# Nanobody design against a DUF7448 domain-containing protein

The target was a DUF7448 domain-containing protein from Micrococcaceae.

Target sequence: MSERIYDLGEQDLASLLIGKTITEINEETREITLSDRTVLQLEDVQDCCAYFDGILKKIDLTENAITAVQYKNLGEDEYDEHWELTVLSVDKAVCAIEIDGNSTSGYYCHSIALIIKKPTEES

Starting nanobody, numbered sequentially rather than by an antibody scheme: QVQLQESGGGLVQAGGSLRLSCKASGITLSEVKTTWYRQAPGKERELVALIYRKGYIFTVDSVKGRFTISRDNVQNTVYLEMNNLKPEDTAVYYCNARDLRESRQYWGQGTQVTVSS

Here is the predicted structure of the unmutated complex.
Amino acid sequence: MSERIYDLGEQDLASLLIGKTITEINEETREITLSDRTVLQLEDVQDCCAYFDGILKKIDLTENAITAVQYKNLGEDEYDEHWELTVLSVDKAVCAIEIDGNSTSGYYCHSIALIIKKPTEES
Amino acid sequence: QVQLQESGGGLVQAGGSLRLSCKASGITLSEVKTTWYRQAPGKERELVALIYRKGYIFTVDSVKGRFTISRDNVQNTVYLEMNNLKPEDTAVYYCNARDLRESRQYWGQGTQVTVSS
Repeated sequence: MSERIYDLGEQDLASLLIGKTITEINEETREITLSDRTVLQLEDVQDCCAYFDGILKKIDLTENAITAVQYKNLGEDEYDEHWELTVLSVDKAVCAIEIDGNSTSGYYCHSIALIIKKPTEES
Repeated sequence: QVQLQESGGGLVQAGGSLRLSCKASGITLSEVKTTWYRQAPGKERELVALIYRKGYIFTVDSVKGRFTISRDNVQNTVYLEMNNLKPEDTAVYYCNARDLRESRQYWGQGTQVTVSS
């Protein structure tokens, strides 16, 4: 059915995407669709003391086979956590996920989660 | 062209109140993160409060309970309501907008807040 990965990071995203083809990006629903019809969806995770939000950016879906995910720290302040994950087909950026948030309490705070939706099997 | 225009600063006695405004043109503040910073003479610029594009608010401990950030999407304006002002709040207050889609930041010119004892 669906599975959830908390604290979305470079390694988690790479393990799901390397060797795959991305066929669709929906920036409004924040969904990545793979050629096997698996859908990956960003989900904001919030607790009492932390907040994170993510933006999915479509860049170039033409003829892609994913080879890497690249991390870049964009944070400028102690209280403002900000980074970007870029999905690459060789040297071509295919899409990116930019995350910002705040975990001022510092206790067991989760960042953006990724929901993995496999296509429904027929009998 | 992106512009951020701060207003509402001035001279006020300790215990008083001011409301700062940051009006934007060329960007839509509901699609970006907006931050109020301040810089006192001889000190580094410091974050005071911010509002994320989806409306989540963070305020630093030193002003928590006294300052409130808010956003009016119709007026494309972010506010900083400052109550129970203290002399240590004296600073130039700057509005900052960060548009994640372009990976760029924009700054206003600043507005002076002076709190007399």

All structures and effects on binding described here were computed, not measured.

## CDR3 and CDR2 against the target's strands

Round 1 swapped the binder's Arg101 to Trp in CDR3, where the arginine had only grazed target Lys57. With this swap, the nanobody was predicted to bind better. The tryptophan lay against target Glu27, Ile55 and Lys57, its broad ring probably covering surface that the flexible arginine had left open. Trp101 was carried forward.

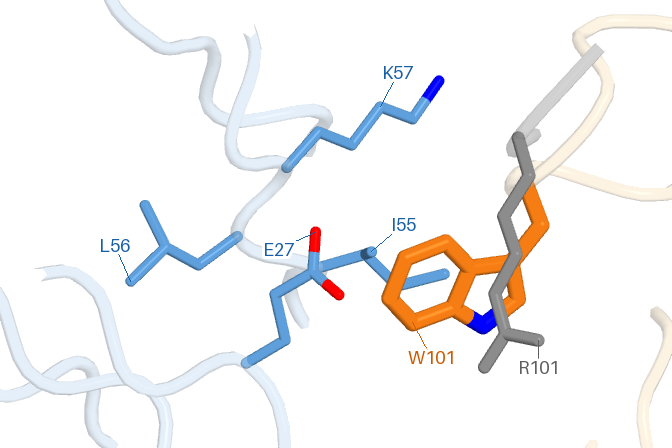
Arg101 to Trp beside target Glu27, Ile55, Leu56 and Lys57, with the old side chain gray, the new one orange and target residues blue. The close-ups each come from a single predicted structure, whose polar contacts are dashed; a bond that most other predictions lack is treated as absent in the text.

Round 2 changed Tyr56 to Ser in CDR2, replacing a ring that rested on target Tyr51. In the model, this appeared to impair binding. Serine made no lasting contact, and the nanobody shifted, losing its contacts with target Asp77. The pairing of the two rings may have helped set the binder's orientation. Tyr56 stayed.

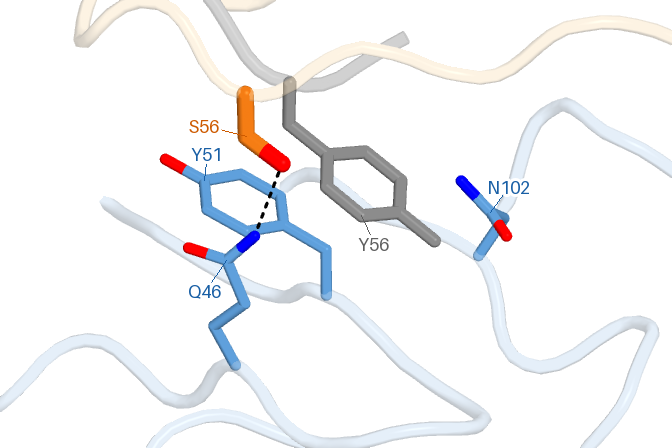
Tyr56 to Ser, with target Gln46, Tyr51 and Asn102.

Round 3 tried Arg98 to Gly in CDR3, where the arginine leaned on target His82 and hydrogen-bonded to it. The computed outcome was a much less stable complex. Glycine held no contact with the target, which suggested that His82 needed a side chain against it, and it may also have loosened the loop. The swap was dropped.

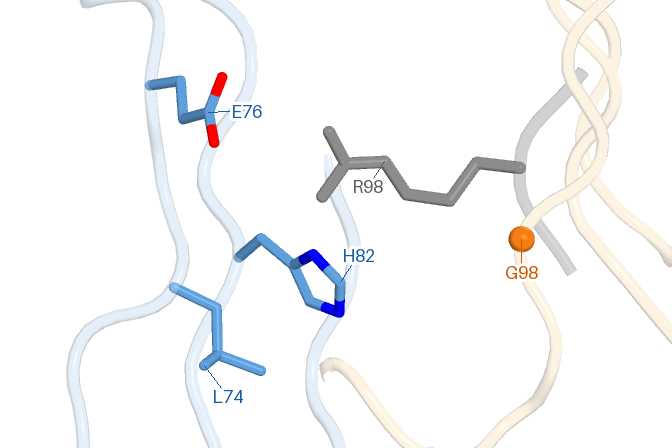
Arg98 to Gly, with target Leu74, Glu76 and His82.

Round 4 swapped Tyr52 to Lys in CDR2. The tyrosine sat against target Tyr51, Asp100 and Gly101, with hydrogen bonds to Asp80, Asn102 and the nearby backbone. Placed in the best design so far, lysine seemed highly unfavorable to predicted binding and was rejected. No reliable pose emerged. Presumably a positive charge, even among acidic neighbors, could not replace the ring and its hydroxyl.

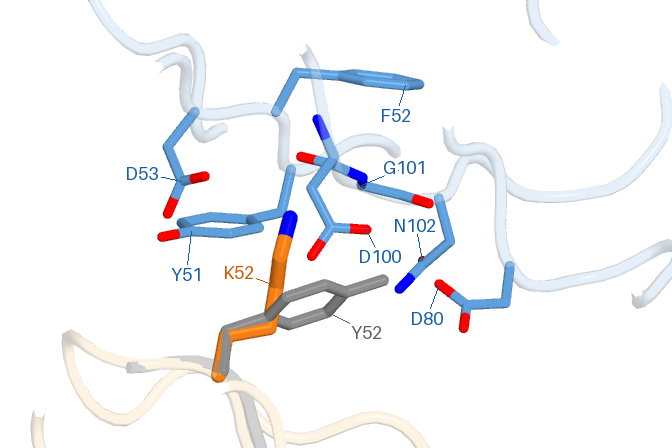
Tyr52 to Lys, laid onto the earlier pose near target Tyr51, Asp80, Asp100 and Asn102.

Round 5 changed Arg53 to Tyr. This CDR2 arginine formed a salt bridge with target Asp53 and touched target Ile55. Predicted binding under the swap was impaired. Tyrosine still reached the aspartate but could not pair with its charge, a likely reason for the loss. Arg53 was retained.

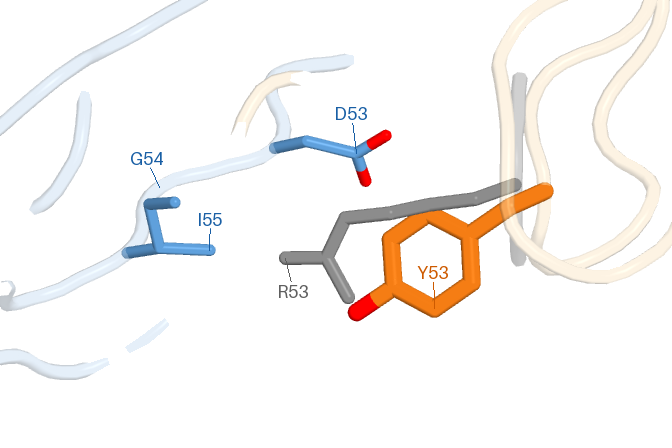
Arg53 to Tyr, with target Asp53, Gly54 and Ile55.

## Around target His82 and the Glu78–Tyr79 loop

Round 6 combined Ser30 to Thr, Arg98 to Leu and Arg104 to Lys. Of the old residues, only Arg98 steadily touched the target, at His82. The binder ended up with better predicted binding, and all three swaps were kept. Leu98 lay against His82 without a hydrogen bond, while Thr30 and Lys104 stayed out of contact. Elsewhere, binder Phe58 and Val60 gained contact with target Glu78. Leucine was the plausible contributor, but this round did not isolate it.

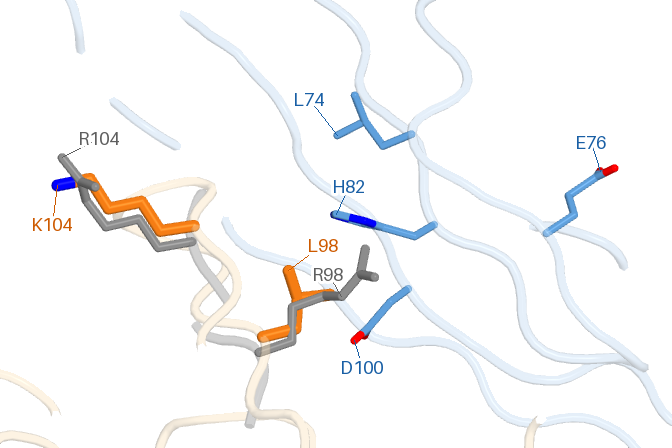
Arg98 to Leu and Arg104 to Lys, with target Leu74, Glu76, His82 and Asp100.

Round 7 made the swaps Leu50 to Gly, Phe58 to Met and Leu98 to Arg. Leu50 had touched target Asp80 and Leu98 target His82, while Phe58 spanned target Glu78, Tyr79, Asn102 and Thr104. The set appeared to have little effect on modelled binding and was not adopted. Gly50 lost its contact and Met58 kept only Tyr79 and Asn102, but Arg98 added salt bridges to target Asp80 and Asp100. Gains and losses may have cancelled.

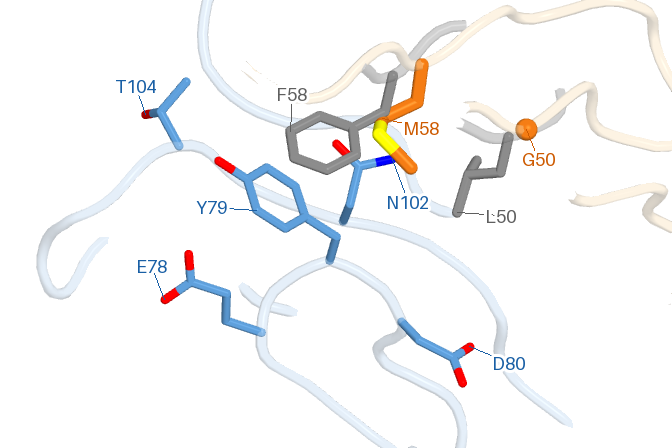
Phe58 to Met and Leu50 to Gly, with target Glu78, Tyr79, Asp80, Asn102 and Thr104.

Round 8 joined Glu31 to Arg, at a CDR1 position without steady contact, with Phe58 to Met and Leu98 to Arg, again replacing the residues on target Tyr79 and His82. The predicted result was a destabilized complex, so none was kept. Met58 touched only Tyr79, and Arg98 bonded to target Asp80 and His82. The smaller footprint at position 58 may have contributed.

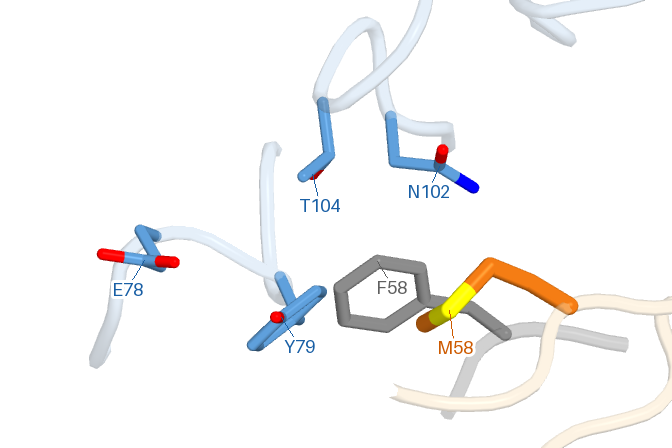
Phe58 to Met, with target Glu78, Tyr79, Asn102 and Thr104.

## CDR3 near target Ile55 and Glu98

Round 9 swapped the binder's Leu100 to Asp. The leucine touched target Ile55, His82, Glu98 and Asp100, and its backbone hydrogen-bonded to target Lys57. In the best design so far, the swap seemed favorable to predicted binding, and it was carried forward. The aspartate kept the backbone bond and added a hydrogen bond to His82, while binder Arg53 gained a salt bridge to target Asp100. These bonds may have offset the repulsion expected from target Glu98 and Asp100, or removing the leucine may itself have helped.

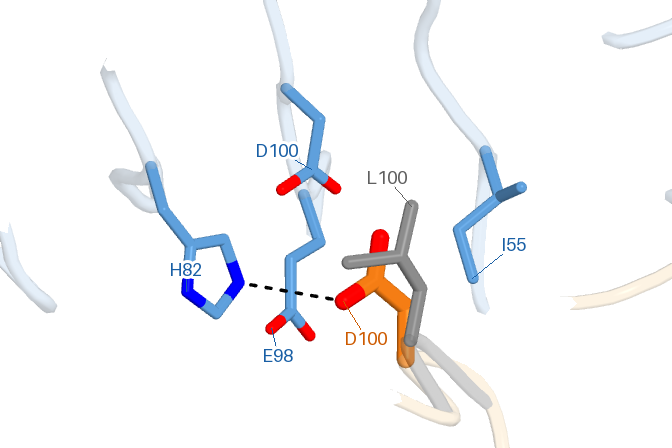
Binder Leu100 to Asp, with target Ile55, His82, Glu98 and Asp100.

Round 10 combined Phe58 to His, Asp100 to Asn and Trp101 to Met. The old residues respectively met the target's Glu78–Tyr79 loop, its His82 area, and its patch of Glu27, Ile55, Leu56 and Lys57. Predicted binding was severely impaired, and the set was discarded. The binder could not be placed with confidence. Shrinking two aromatic side chains at once may have cost too much packing, though no single swap could be blamed.

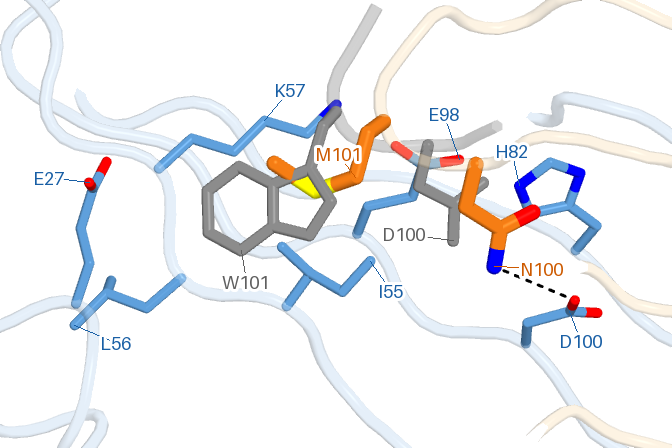
Binder Asp100 to Asn and Trp101 to Met, with target Glu27, Ile55, Lys57, His82 and Glu98.

Round 11 tried Glu31 to Arg, Leu98 to Arg and Asp100 to Leu. Glu31 had no steady partner, while the other two both met target His82. With these swaps, the binder ended up binding worse in the model, and they were dropped. Arg98 formed salt bridges with target Glu76 and Asp80, and Leu100 regained its former contacts. The new charge pairs apparently did not make up for reversing two earlier swaps.

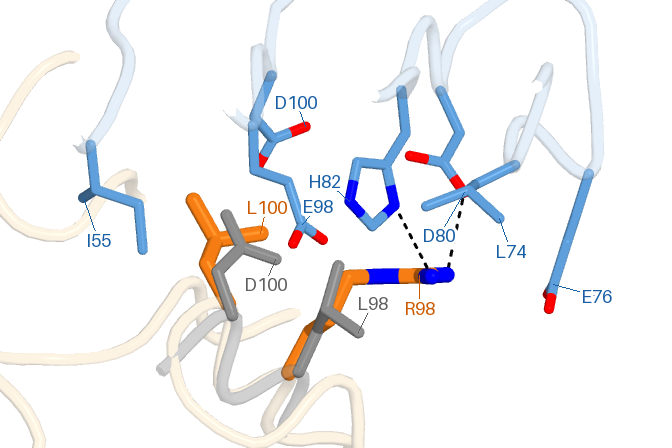
Binder Asp100 to Leu and Leu98 to Arg, with target Ile55, Glu76, Asp80, His82 and Glu98.

Round 12 grouped Glu31 to Arg, Phe58 to Met and Asp100 to Leu, altering the free CDR1 position, the ring on target Tyr79 and the hydrogen bond partner of target His82. This appeared to weaken predicted binding greatly and was not kept. Arg31 found no partner, Met58 only brushed target Asn102, and binder Arg53 lost its salt bridge to target Asp100. The cost may have come from both parts of the interface.

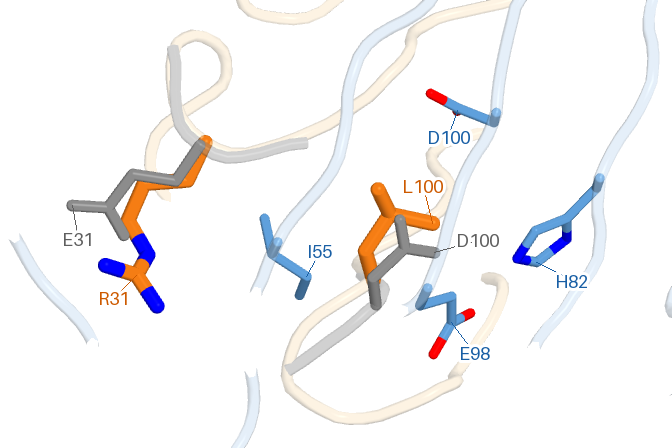
Binder Asp100 to Leu and Glu31 to Arg, with target Ile55, His82, Glu98 and Asp100.

## The aromatic and charged residues of CDR2

Round 13 made the swaps Tyr56 to Gly, Phe58 to Tyr and Trp101 to Leu. These rings had rested on target Tyr51, the Glu78–Tyr79 loop and the Ile55 patch, respectively. The computed outcome was a strongly destabilized complex, and the set was rejected. There was no trustworthy pose to inspect, but removing the rings at 56 and 101 was a likely cause, given rounds 1 and 2.

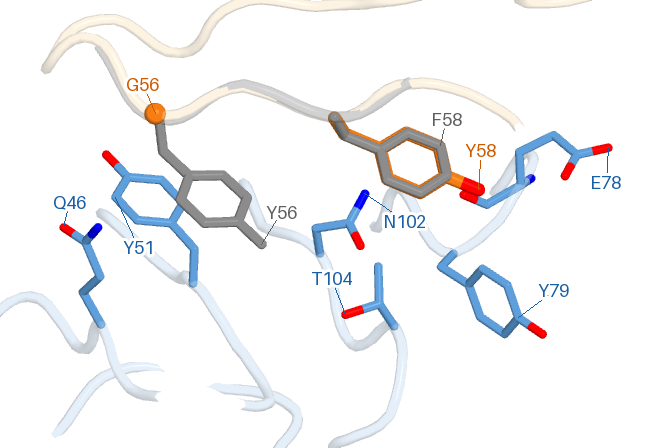
Phe58 to Tyr and Tyr56 to Gly, laid onto the earlier pose near target Tyr51, Glu78, Tyr79 and Asn102.

Round 14 combined Arg53 to Leu, Lys54 to Arg and Phe58 to Tyr. Arg53 bridged target Asp53 and Asp100, Lys54 skimmed target Asp44, Tyr51 and Asp53, and Phe58 lay on the target's Glu78–Tyr79 loop. The combination seemed very unfavorable to modelled binding and was set aside. No dependable pose was found. Losing the salt bridges of Arg53 would fit round 5, but the other swaps could also have mattered.

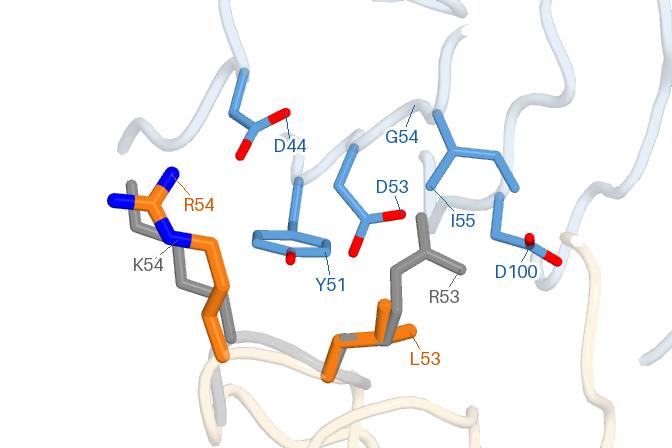
Lys54 to Arg and Arg53 to Leu, laid onto the earlier pose near target Asp44, Tyr51, Asp53 and Asp100.

Round 15 tested Phe58 to Met alone, replacing the ring that touched target Glu78, Tyr79, Asn102 and Thr104. Predicted binding was sharply impaired, so Phe58 stayed. Methionine scarcely reached Asn102 and Thr104, and binder Leu47 lost contact with Glu78. A flat ring probably filled this site better than a flexible chain, although round 7 suggested that other swaps could mask the cost.

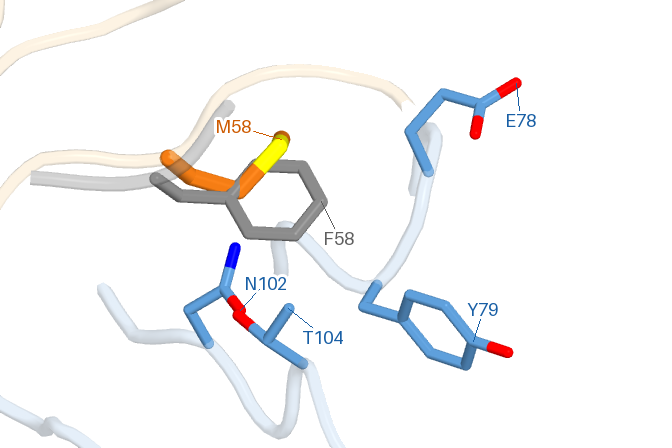
Phe58 to Met beside target Glu78, Tyr79, Asn102 and Thr104.

## The surface around target His82 and Asp100

Round 16 swapped only Leu98 to Arg, at the contact with target His82. The binder ended up with far worse predicted binding, and Leu98 was retained. Arginine hydrogen-bonded to His82 and paired with target Glu76, but binder Arg53 lost its bridge to target Asp100, and binder Lys33 its packing against target Asp80. The longer, charged side chain may have disturbed nearby contacts in this design, despite making more bonds itself.

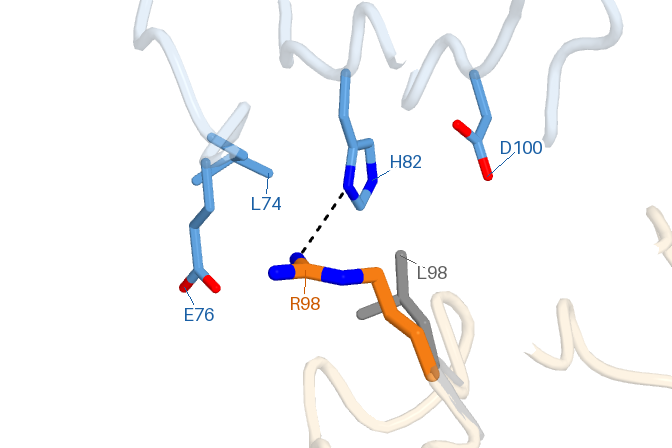
Leu98 to Arg, with target Leu74, Glu76, His82 and Asp100.

Round 17 changed Tyr52 to Leu. The tyrosine was nestled among target Tyr51, Asp100, Gly101 and Asn102, hydrogen-bonding to the latter two and to target Asp80. The swap appeared to damage computed binding severely and was dropped. The model gave no convincing pose. Together with round 4, this suggested that neither hydrophobic bulk nor charge could stand in for a ring with a hydroxyl.

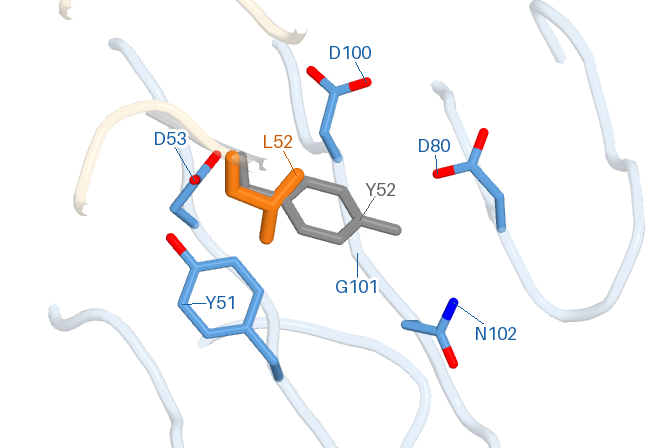
Tyr52 to Leu, laid onto the earlier pose near target Tyr51, Asp80, Gly101 and Asn102.

Round 18 brought together Leu29 to Phe, Leu98 to Arg and Asp100 to Leu. Leu29 in CDR1 had no lasting contact, and the other two flanked target His82. The predicted outcome was a less stable complex, so the set was not kept. Phe29 stayed out of contact, Arg98 bonded to target Leu74, Glu76 and His82, and Leu100 lay against His82. Binder Leu47, Phe58 and Val60 all lost contact with target Glu78, which may have outweighed the new bonds.

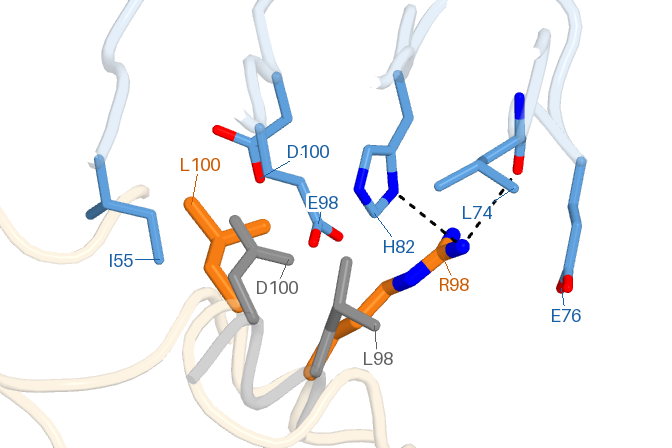
Binder Asp100 to Leu and Leu98 to Arg, with target Leu74, Glu76, His82 and Glu98.

Round 19 swapped the binder's Asp100 to Met. The aspartate touched target Ile55 and Glu98 and hydrogen-bonded to target His82. In the best design so far, methionine seemed inconsequential for predicted binding and was not adopted. It lay against target Ile55, Glu98 and Asp100 and kept the backbone bond to Lys57, while the His82 bond and binder Arg53's bridge to target Asp100 disappeared. Added packing and relief from repulsion may have balanced those losses, so a negative charge did not look essential here.

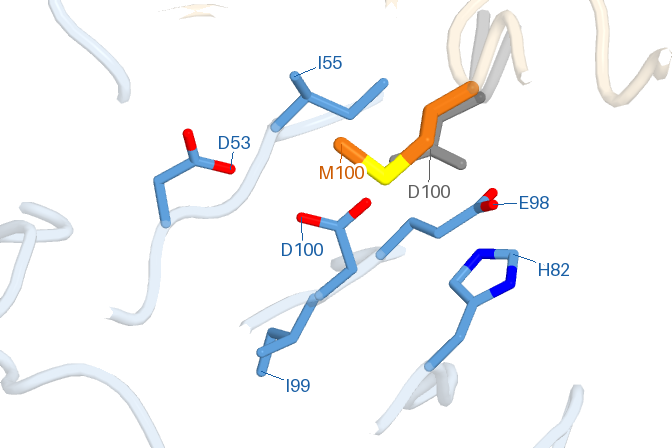
Binder Asp100 to Met, with target Ile55, His82, Glu98 and Asp100.

## The interface as a whole

The best design overall came from round 9 and carried Ser30 to Thr, Arg98 to Leu, Leu100 to Asp, Arg101 to Trp and Arg104 to Lys. It was predicted to bind far better than the starting nanobody, with moderate confidence in the modelled interface.

Final sequence: QVQLQESGGGLVQAGGSLRLSCKASGITLTEVKTTWYRQAPGKERELVALIYRKGYIFTVDSVKGRFTISRDNVQNTVYLEMNNLKPEDTAVYYCNALDDWESKQYWGQGTQVTVSS

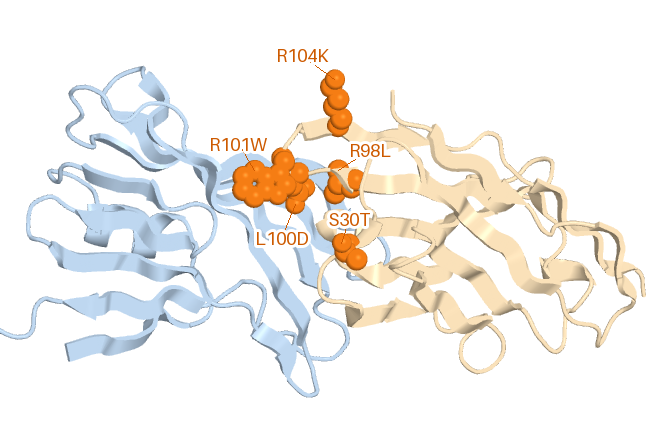
The final complex, with the target pale blue, the binder pale orange and side chains that differ from the start as orange spheres.

In CDR2, the predictions favored aromatic side chains: Tyr52 hydrogen-bonding to target Asp80 and Asn102, Tyr56 against target Tyr51, and Phe58 on the target's Glu78–Tyr79 loop. They also favored a positive Arg53 facing target Asp53 and Asp100. Binder Lys33 formed salt bridges with target Asp80 and Asp100, though it was never varied.

In CDR3, they favored a large ring at 101 over target Ile55 and Lys57, and a nonpolar leucine at 98 against target His82. At binder position 100, aspartate did better than leucine and methionine about as well as aspartate, with all three keeping the backbone bond to target Lys57. Thr30 and Lys104 had no demonstrated role.

The predictions argued against removing the interface rings, neutralizing Arg53, or putting glycine at 98. Although the target's surface was acidic, they also preferred leucine to arginine at 98, so an extra salt bridge was not enough reason to choose a residue.